Client: My target is a RelE/ParE family toxin from Chitinophagaceae: MPKYFITKKAVEDLTAIWEYTFETWSERQADKYYAMLAATFEQILEHPEMGKKYPEVDAGLMGLRVGKHIVFYRMMPANDIEVIRILHQSMDLKSRMEE

My starting nanobody is: QVQLVESGGGLVQAGDSLRLSCAASGRTDSLLQMAWFRQAPGKEREFVAAIDLSFGNTYYADSVRGRFTISKDNAKNTVNLRMNSLKSEDTAIYYCAAAEYLLLNAMHEADVYDYWGQGTQVTVSS

Co-folded model of the target and the binder:
Amino acid sequence: MPKYFITKKAVEDLTAIWEYTFETWSERQADKYYAMLAATFEQILEHPEMGKKYPEVDAGLMGLRVGKHIVFYRMMPANDIEVIRILHQSMDLKSRMEE
Amino acid sequence: QVQLVESGGGLVQAGDSLRLSCAASGRTDSLLQMAWFRQAPGKEREFVAAIDLSFGNTYYADSVRGRFTISKDNAKNTVNLRMNSLKSEDTAIYYCAAAEYLLLNAMHEADVYDYWGQGTQVTVSS
């Protein structure tokens, strides 16, 4: 069964999004948005080529828009995926990816 | 690197409780998930419980759900497994494991964990 592996940077992104949503709206809304992002990882496993290619940022990088964010990922062997970053759509993607 | 050391195992009677601890040392800030596995004589190592170190979400094998509780103590850099209502079927060596990825849909698979402890024996007599 295909697996998704979430990197430390992507977990940091998730944490920042959760905290922002918690402070702006509520714990319920923060948990709901987290669940939506996690469901997106499953969607990517089922159809990994549905994302947009971002070769200008990094070779092999894919991105799928979810709400106001983009889930960035790479394909791995055995149809596994590596979730690299989760960045707001308004961010300077190249600069933030190089952090 | 990361070192994991389990403690708290022992011999108990059916219905008793035990608390296992896993102390992590070294570059522990790289860890995103910790888990307990167990291996009974003549059987393959099996998943018991896992915890997401960032969000605190917990996960359990069906055989232990409702009886076991995994938790973390950030102050002591430890992960604990409280085992209530122990059965003879719980007799096994219990291993602590840790990973540098968050392993949401892969947490049950031993081969995706990067670090392992030496194990602690739990024996439940009838």
């Amino acid at each position: 069964m295909p697996k998704y592996f979430i990197t430390k940077k992507a977990v940091e992104d998730l944490t920042a999004i959760w905290e922002y949503t918690f402070e702006t709206w509520s714990e319920r809304q923060a948990d709901k948005y987290y669940a939506m992002l996690a469901a997106t990882f499953e969607q990517i496993l089922e159809h990994p080529e549905m994302g947009k290619k971002y070769p200008e940022v990094d070779a092999g990088l894919m991105g799928l828009r979810v709400g106001k964010h983009i889930v960035f990922y790479r394909m791995m062997p055995a149809n596994d995926i590596e979730v690299i970053r989760i960045l707001h759509q308004s961010m300077d993607l190249k600069s933030r990816m190089e952090e | 690197q990361v070192q994991l050391v389990e403690s708290g195992g022992g011999l108990v009677q059916a219905g008793d409780s035990l608390r296992l601890s896993c102390a992590a040392s070294g570059r522990t800030d790289s860890l995103l998930q910790m888990a307990w596995f167990r291996q009974a004589p003549g059987k393959e190592r099996e998943f018991v419980a896992a915890i997401d170190l960032s969000f605190g979400n917990t996960y359990y094998a069906d055989s232990v759900r409702g009886r076991f509780t995994i938790s973390k103590d950030n102050a002591k850099n430890t992960v604990n497994l409280r085992m209530n209502s122990l059965k003879s079927e719980d007799t096994a060596i219990y291993y602590c494991a840790a990973a540098e990825y968050l392993l949401l849909n892969a947490m049950h698979e031993a081969d995706v964990y990067d670090y392992w402890g030496q194990g602690t024996q739990v024996t439940v007599s009838s």

Where does it bind?

Consultant: Across the target's N-terminal strand, around K3 to I6, and neighboring helices bearing K8, V11, W18 and Y34. Numbering is sequential along each chain, with no antibody scheme. All structures and binding changes here are computed predictions, not observations. Each mutant is compared with the parent sequence, meaning the best design so far.

Client: Binder Y101, in CDR3, lies against target F5, I6, T7 and E82, hydrogen-bonding to E82. I claim Y101K and the parent sequence bind about equally. True or false?

Consultant: False; predicted binding is far worse, with no reliable placement on the target. Lysine could pair with E82, but probably cannot replace the ring's broad contact with the strand.

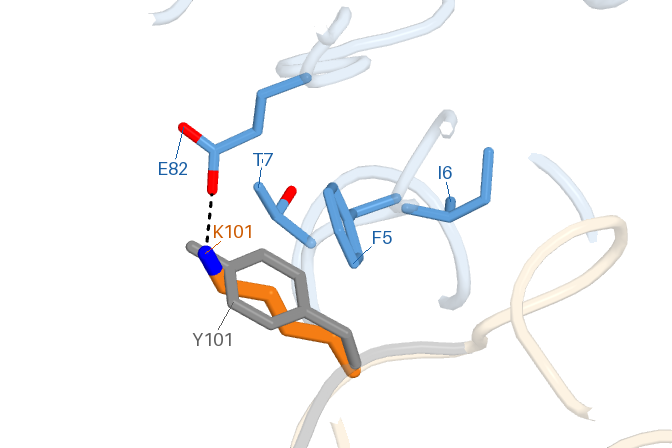
Y101K beside target F5, I6, T7 and E82, with the old side chain gray, the new one orange and target residues blue. Only one of the repeated predictions is pictured each time, with dashes for its possible hydrogen bonds; the text follows the consensus of the predictions, so the two can differ.

Client: Binder L102 touches target I6 and V11 and shares a backbone hydrogen bond with I6; binder L104 touches target Y4 and I6. Would L102Q/L104Y hurt binding?

Consultant: Yes, it's predicted to hurt badly. Q102 keeps leucine's contacts. Y104 trades target I6 for A38, F41 and E42, and binder N105 stops resting against target Y4. Burying a polar amide or accommodating a larger ring could each be costly.

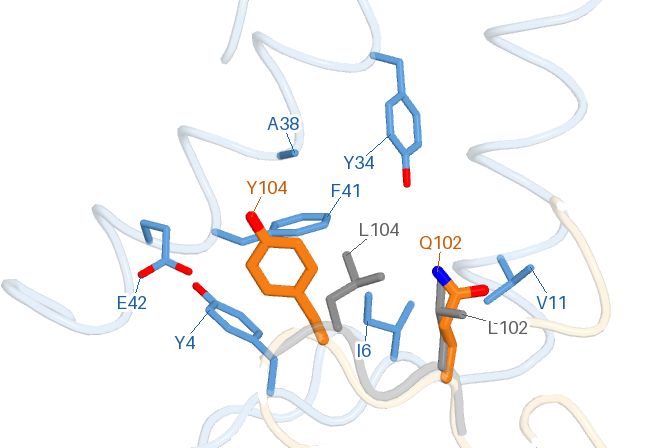
L102Q/L104Y with target Y4, I6, V11, A38, F41 and E42.

Client: In CDR1, L32 contacts target K8 and V11; in CDR2, S54 only grazes target V11 and T15. Any binding penalty from L32V/S54Y?

Consultant: None; it's a predicted bonus, and this becomes the parent sequence. V32 keeps the same partners, while Y54 settles against target V11 and E12. The ring plausibly covers helix surface that serine leaves open, though either swap could be responsible.

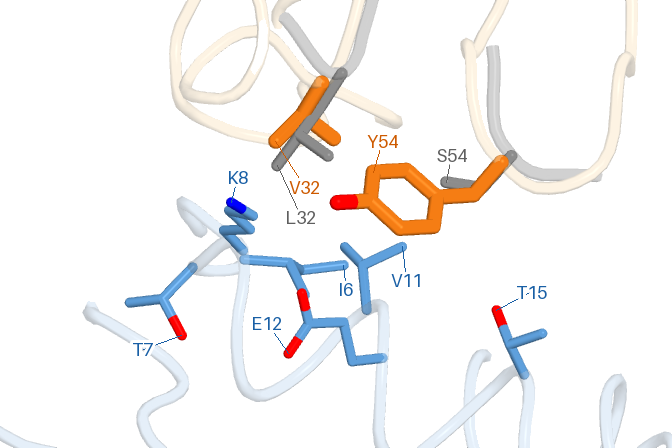
L32V/S54Y near target K8, V11, E12 and T15.

Client: Binder N105 hydrogen-bonds to the target backbone at P2 and Y4 and touches K3 and Y4, while L102 meets target I6 and V11. Tell me whether the L102I/N105E mutant binds better or worse than the parent sequence.

Consultant: Far worse in the prediction, which finds no dependable binding position. Glutamate cannot donate hydrogen bonds as asparagine does, and isoleucine branches closer to the backbone. Either might disrupt pairing with the strand.

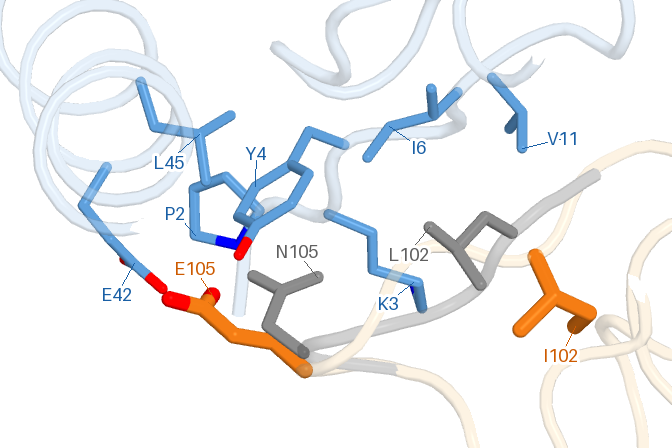
L102I/N105E laid onto the earlier design's pose, with target P2, K3, Y4, I6 and V11.

Client: Take L102 alone, against target I6 and V11. Is it true that L102Y binds about as well as the parent sequence?

Consultant: False; it is expected to bind far worse, and its placement is uncertain. Tyrosine may be too bulky here, straining the backbone hydrogen bond to target I6.

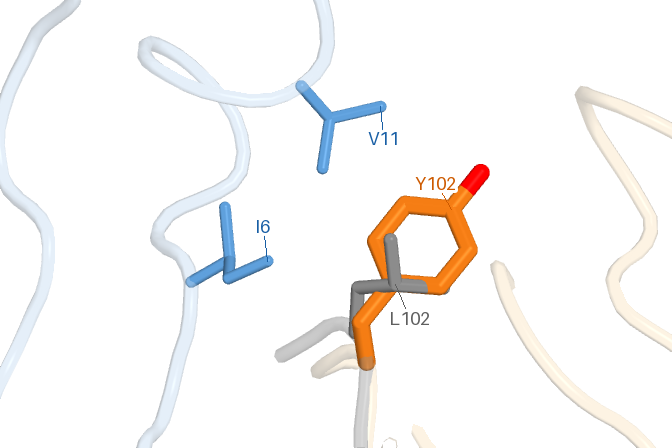
L102Y beside target I6 and V11.

Client: Binder S30 just brushes target K8, and Y101 spans target F5 to T7 and E82. Would S30H/Y101D weaken binding?

Consultant: Yes, severely, by prediction; no convincing complex forms. Aspartate removes the ring, as lysine does, and puts negative charge near target E82. That seems the likelier cause, though histidine's share is unknown.

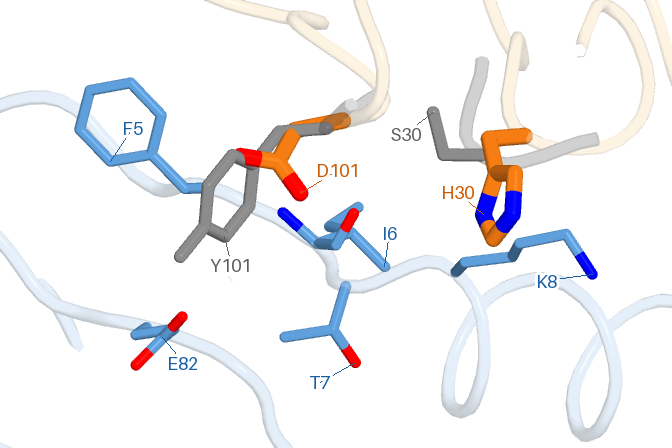
S30H/Y101D with target F5, I6, T7, K8 and E82.

Client: Binder Y54 rests on target V11 and E12, and A106 in CDR3 touches target K3. Any penalty from Y54D/A106E?

Consultant: Yes, a large predicted penalty, with no trustworthy arrangement of the chains. Aspartate may lose coverage of V11 and repel E12, while glutamate may crowd alanine's spot. This pair cannot separate those effects.

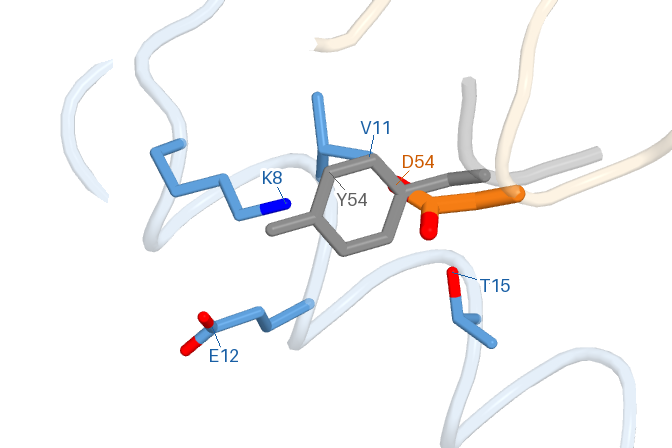
Y54D near target K8, V11, E12 and T15.

Client: With Y54 again on target V11 and E12, and L104 on target Y4 and I6, does the Y54F/L104D mutant bind better or worse than the parent sequence?

Consultant: Much worse, as modelled, and the docking is unresolved. Phenylalanine only drops a hydroxyl, whereas aspartate puts charge against hydrophobic side chains. I suspect L104D, without being able to clear Y54F.

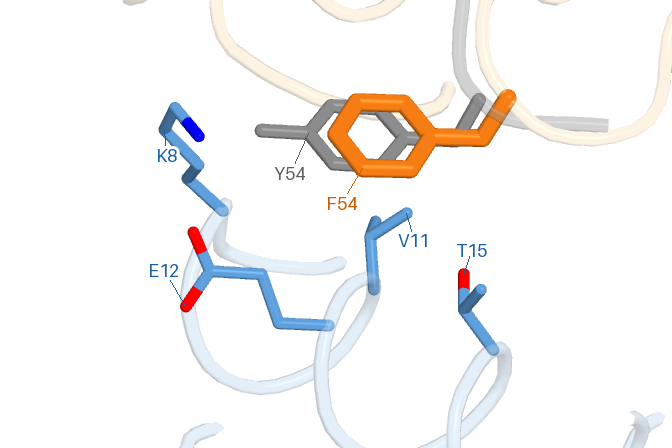
Y54F near target K8, V11, E12 and T15.

Client: N57 in CDR2 skims target Y34, and L103 in CDR3 contacts target F5. N57R/L103V binds about like the parent sequence: true or false?

Consultant: False; it is predicted to bind better and becomes the parent sequence. R57 forms a salt bridge with target D31 and lies along Y34. V103 touches target K3 as well as F5, while binder V32 loses target V11. Arginine's reach and charge plausibly help, but the swaps share the credit.

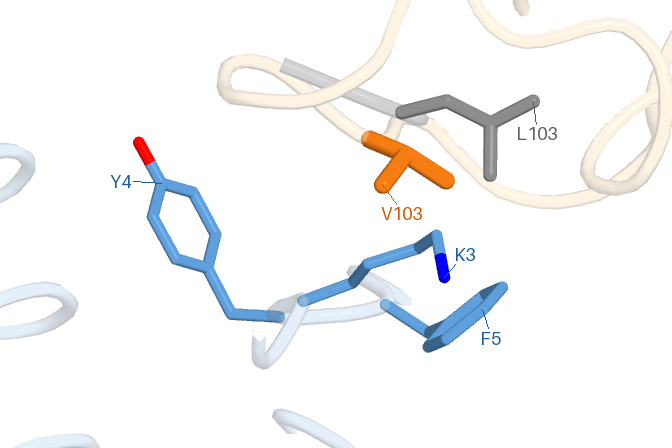
L103V beside target K3, Y4 and F5.

Client: V103 now touches target K3 and F5, and N105 bonds to the target backbone at P2 and Y4. Would V103L/N105D hurt?

Consultant: Yes, the predicted loss is large, and no clear binding mode emerges. Leucine is accommodated at 103 in earlier parent sequences, so suspicion falls on aspartate, which has asparagine's size but lacks its hydrogen-bond donor.

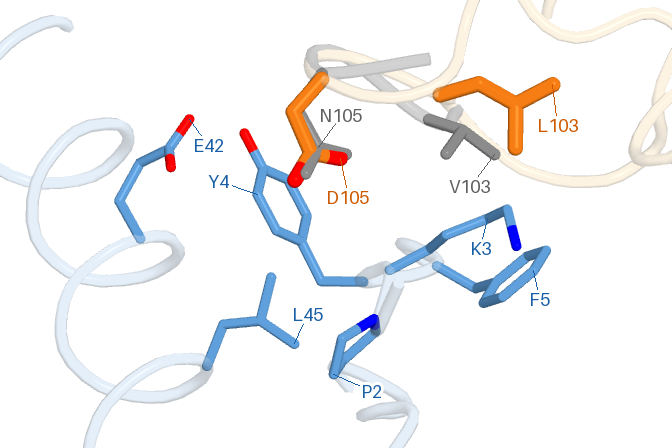
V103L/N105D with target P2, K3, Y4 and F5.

Client: D29 in CDR1 has a backbone hydrogen bond and a salt bridge to target K8; L102 meets target I6 and V11. Is there a cost to D29L/L102V?

Consultant: Yes, a steep computed cost, with the binder's position left in doubt. Leucine cannot form the salt bridge, and valine may be too short to fill the space at 102. Neither effect is isolated.

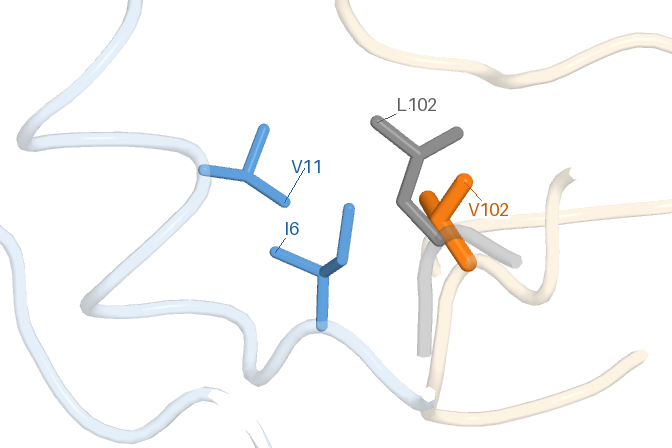
L102V beside target I6 and V11.

Client: A106 sits against target K3. Tell me whether A106E alone is better or worse than the parent sequence.

Consultant: Far worse for predicted binding, without a credible complex. A nearby lysine doesn't guarantee a salt bridge: there may be little room, and binder E109 already supplies negative charge there. This swap could also account for the Y54D/A106E result.

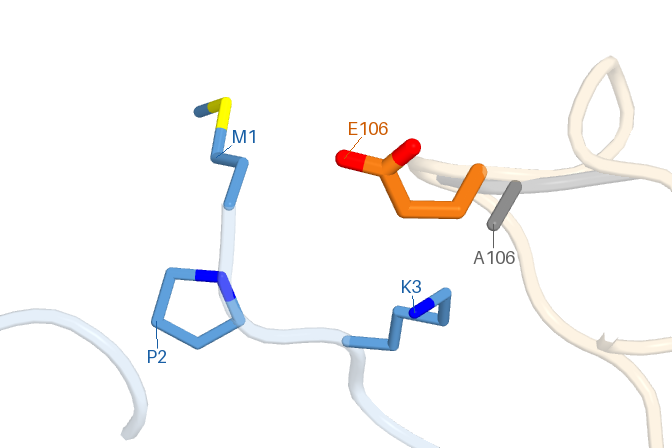
A106E near target M1, P2 and K3.

Client: F55 in CDR2 contacts target L14, T15, W18 and Y34. Suppose I claim F55Q binds about as well as the parent sequence. True or false?

Consultant: False; the prediction is better binding, so it becomes the parent sequence. Q55 keeps target T15, W18 and Y34 but loses L14, and binder V32 regains target V11. A slimmer side chain may let the loops settle, though the contacts don't fully explain the gain.

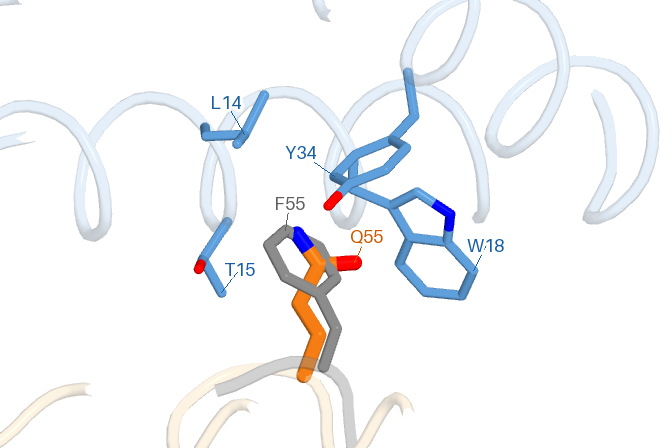
F55Q with target L14, T15, W18 and Y34.

Client: V32 touches target K8 and V11, and N105 still bonds to the backbone of target P2 and Y4. Would V32T/N105Y harm binding?

Consultant: Yes, it's expected to do great harm, and the binder cannot be placed with confidence. Tyrosine probably cannot reproduce asparagine's close hydrogen bonds, and threonine adds polarity beside V11. Both could contribute.

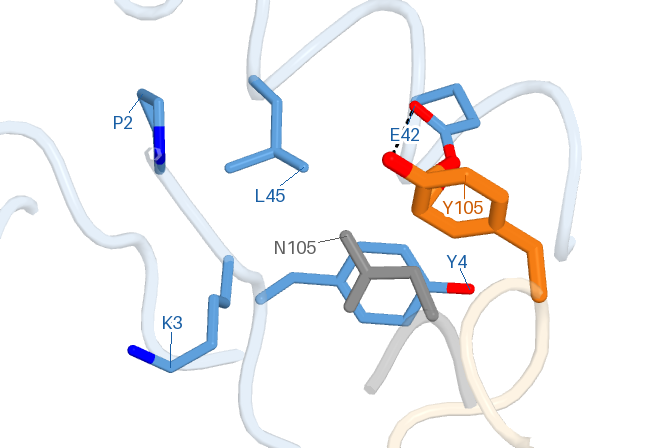
N105Y near target P2, K3 and Y4.

Client: Any penalty from N105Q alone, at that same link to target P2 and Y4?

Consultant: Yes, a heavy one is predicted. Q105 touches target K3 and Y4, but the hydrogen bonds to the backbone disappear. Binder D29 also loses its salt bridge to target K8, and binder V112 its contact with target F5. One extra methylene apparently misplaces the amide, suggesting that length matters as well as chemistry.

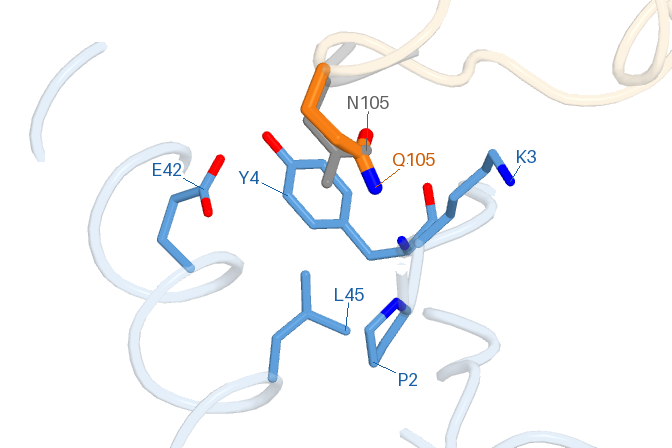
N105Q near target P2, K3 and Y4.

Client: R57 pairs with target D31 and touches Y34, and L102 meets target I6 and V11. Tell me how R57D/L102T compares with the parent sequence at holding the target.

Consultant: Far worse, the predictions say, with no settled binding geometry. Aspartate would face a like charge at D31, and threonine offers less hydrophobic surface than leucine. Either could explain it.

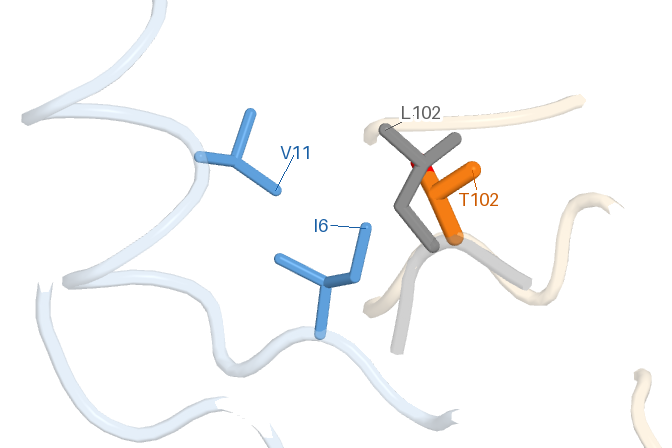
L102T beside target I6 and V11.

Client: D29 holds target K8 through a backbone hydrogen bond and a salt bridge. D29E and the parent sequence bind about equally: true or false?

Consultant: True, about equally by prediction, and the parent sequence stays. E29 keeps the backbone hydrogen bond but loses the salt bridge, suggesting that this bridge contributes little.

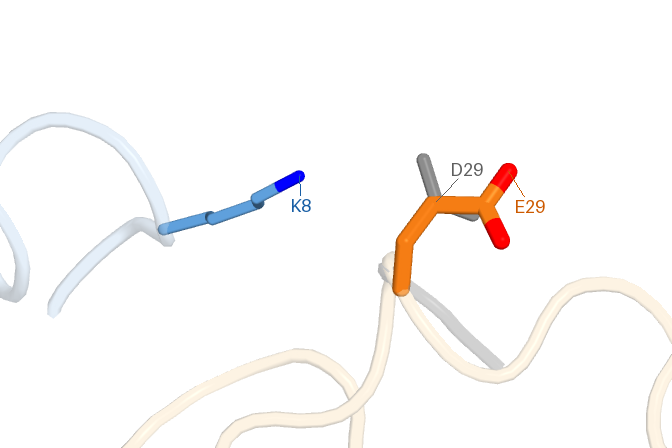
D29E beside target K8.

Client: Which design comes out best overall?

Consultant: The one carrying L32V/S54Y/F55Q/N57R/L103V, predicted to bind far better than the start, with a confidently modelled interface: QVQLVESGGGLVQAGDSLRLSCAASGRTDSLVQMAWFRQAPGKEREFVAAIDLYQGRTYYADSVRGRFTISKDNAKNTVNLRMNSLKSEDTAIYYCAAAEYLVLNAMHEADVYDYWGQGTQVTVSS

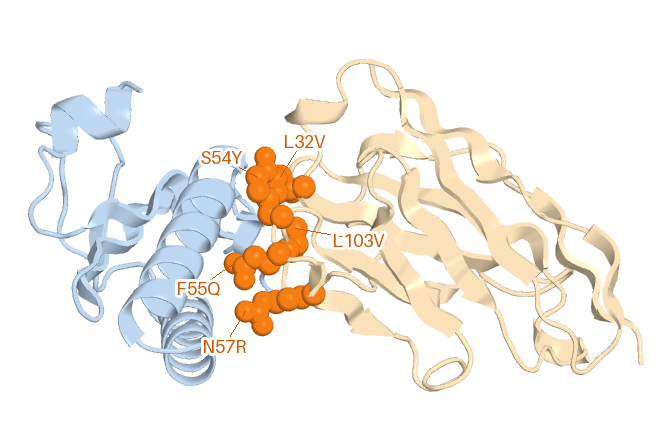
The whole final complex, with the target pale blue, the binder pale orange and side chains that differ from the start as orange spheres.

Client: So what does this target want from a binder?

Consultant: The predictions favor a closely fitted CDR3 along the target's N-terminal strand. That means tyrosine at 101 against target F5 and E82, leucine at 102 against I6 and V11, and asparagine at 105 bonding to the backbone of P2 and Y4. Valine at 103, leucine at 104 and a small alanine at 106 complete the fit, while binder E109 and D111 form salt bridges with target K3.

The helical side appears more adaptable. Glutamine at 55 is favored over phenylalanine beside target W18 and Y34. Valine at 32 with tyrosine at 54 suits the surface around target V11, and arginine at 57 reaches target D31, though these swaps are supported only in pairs. Either acidic residue serves at 29.

Avoid lysine at 101, a bulky ring at 102, a longer amide at 105 and glutamate at 106. Paired swaps also caution against other replacements at 101, 102, 104 and 105, and against aspartate at 54 or 57, near the target's acidic residues.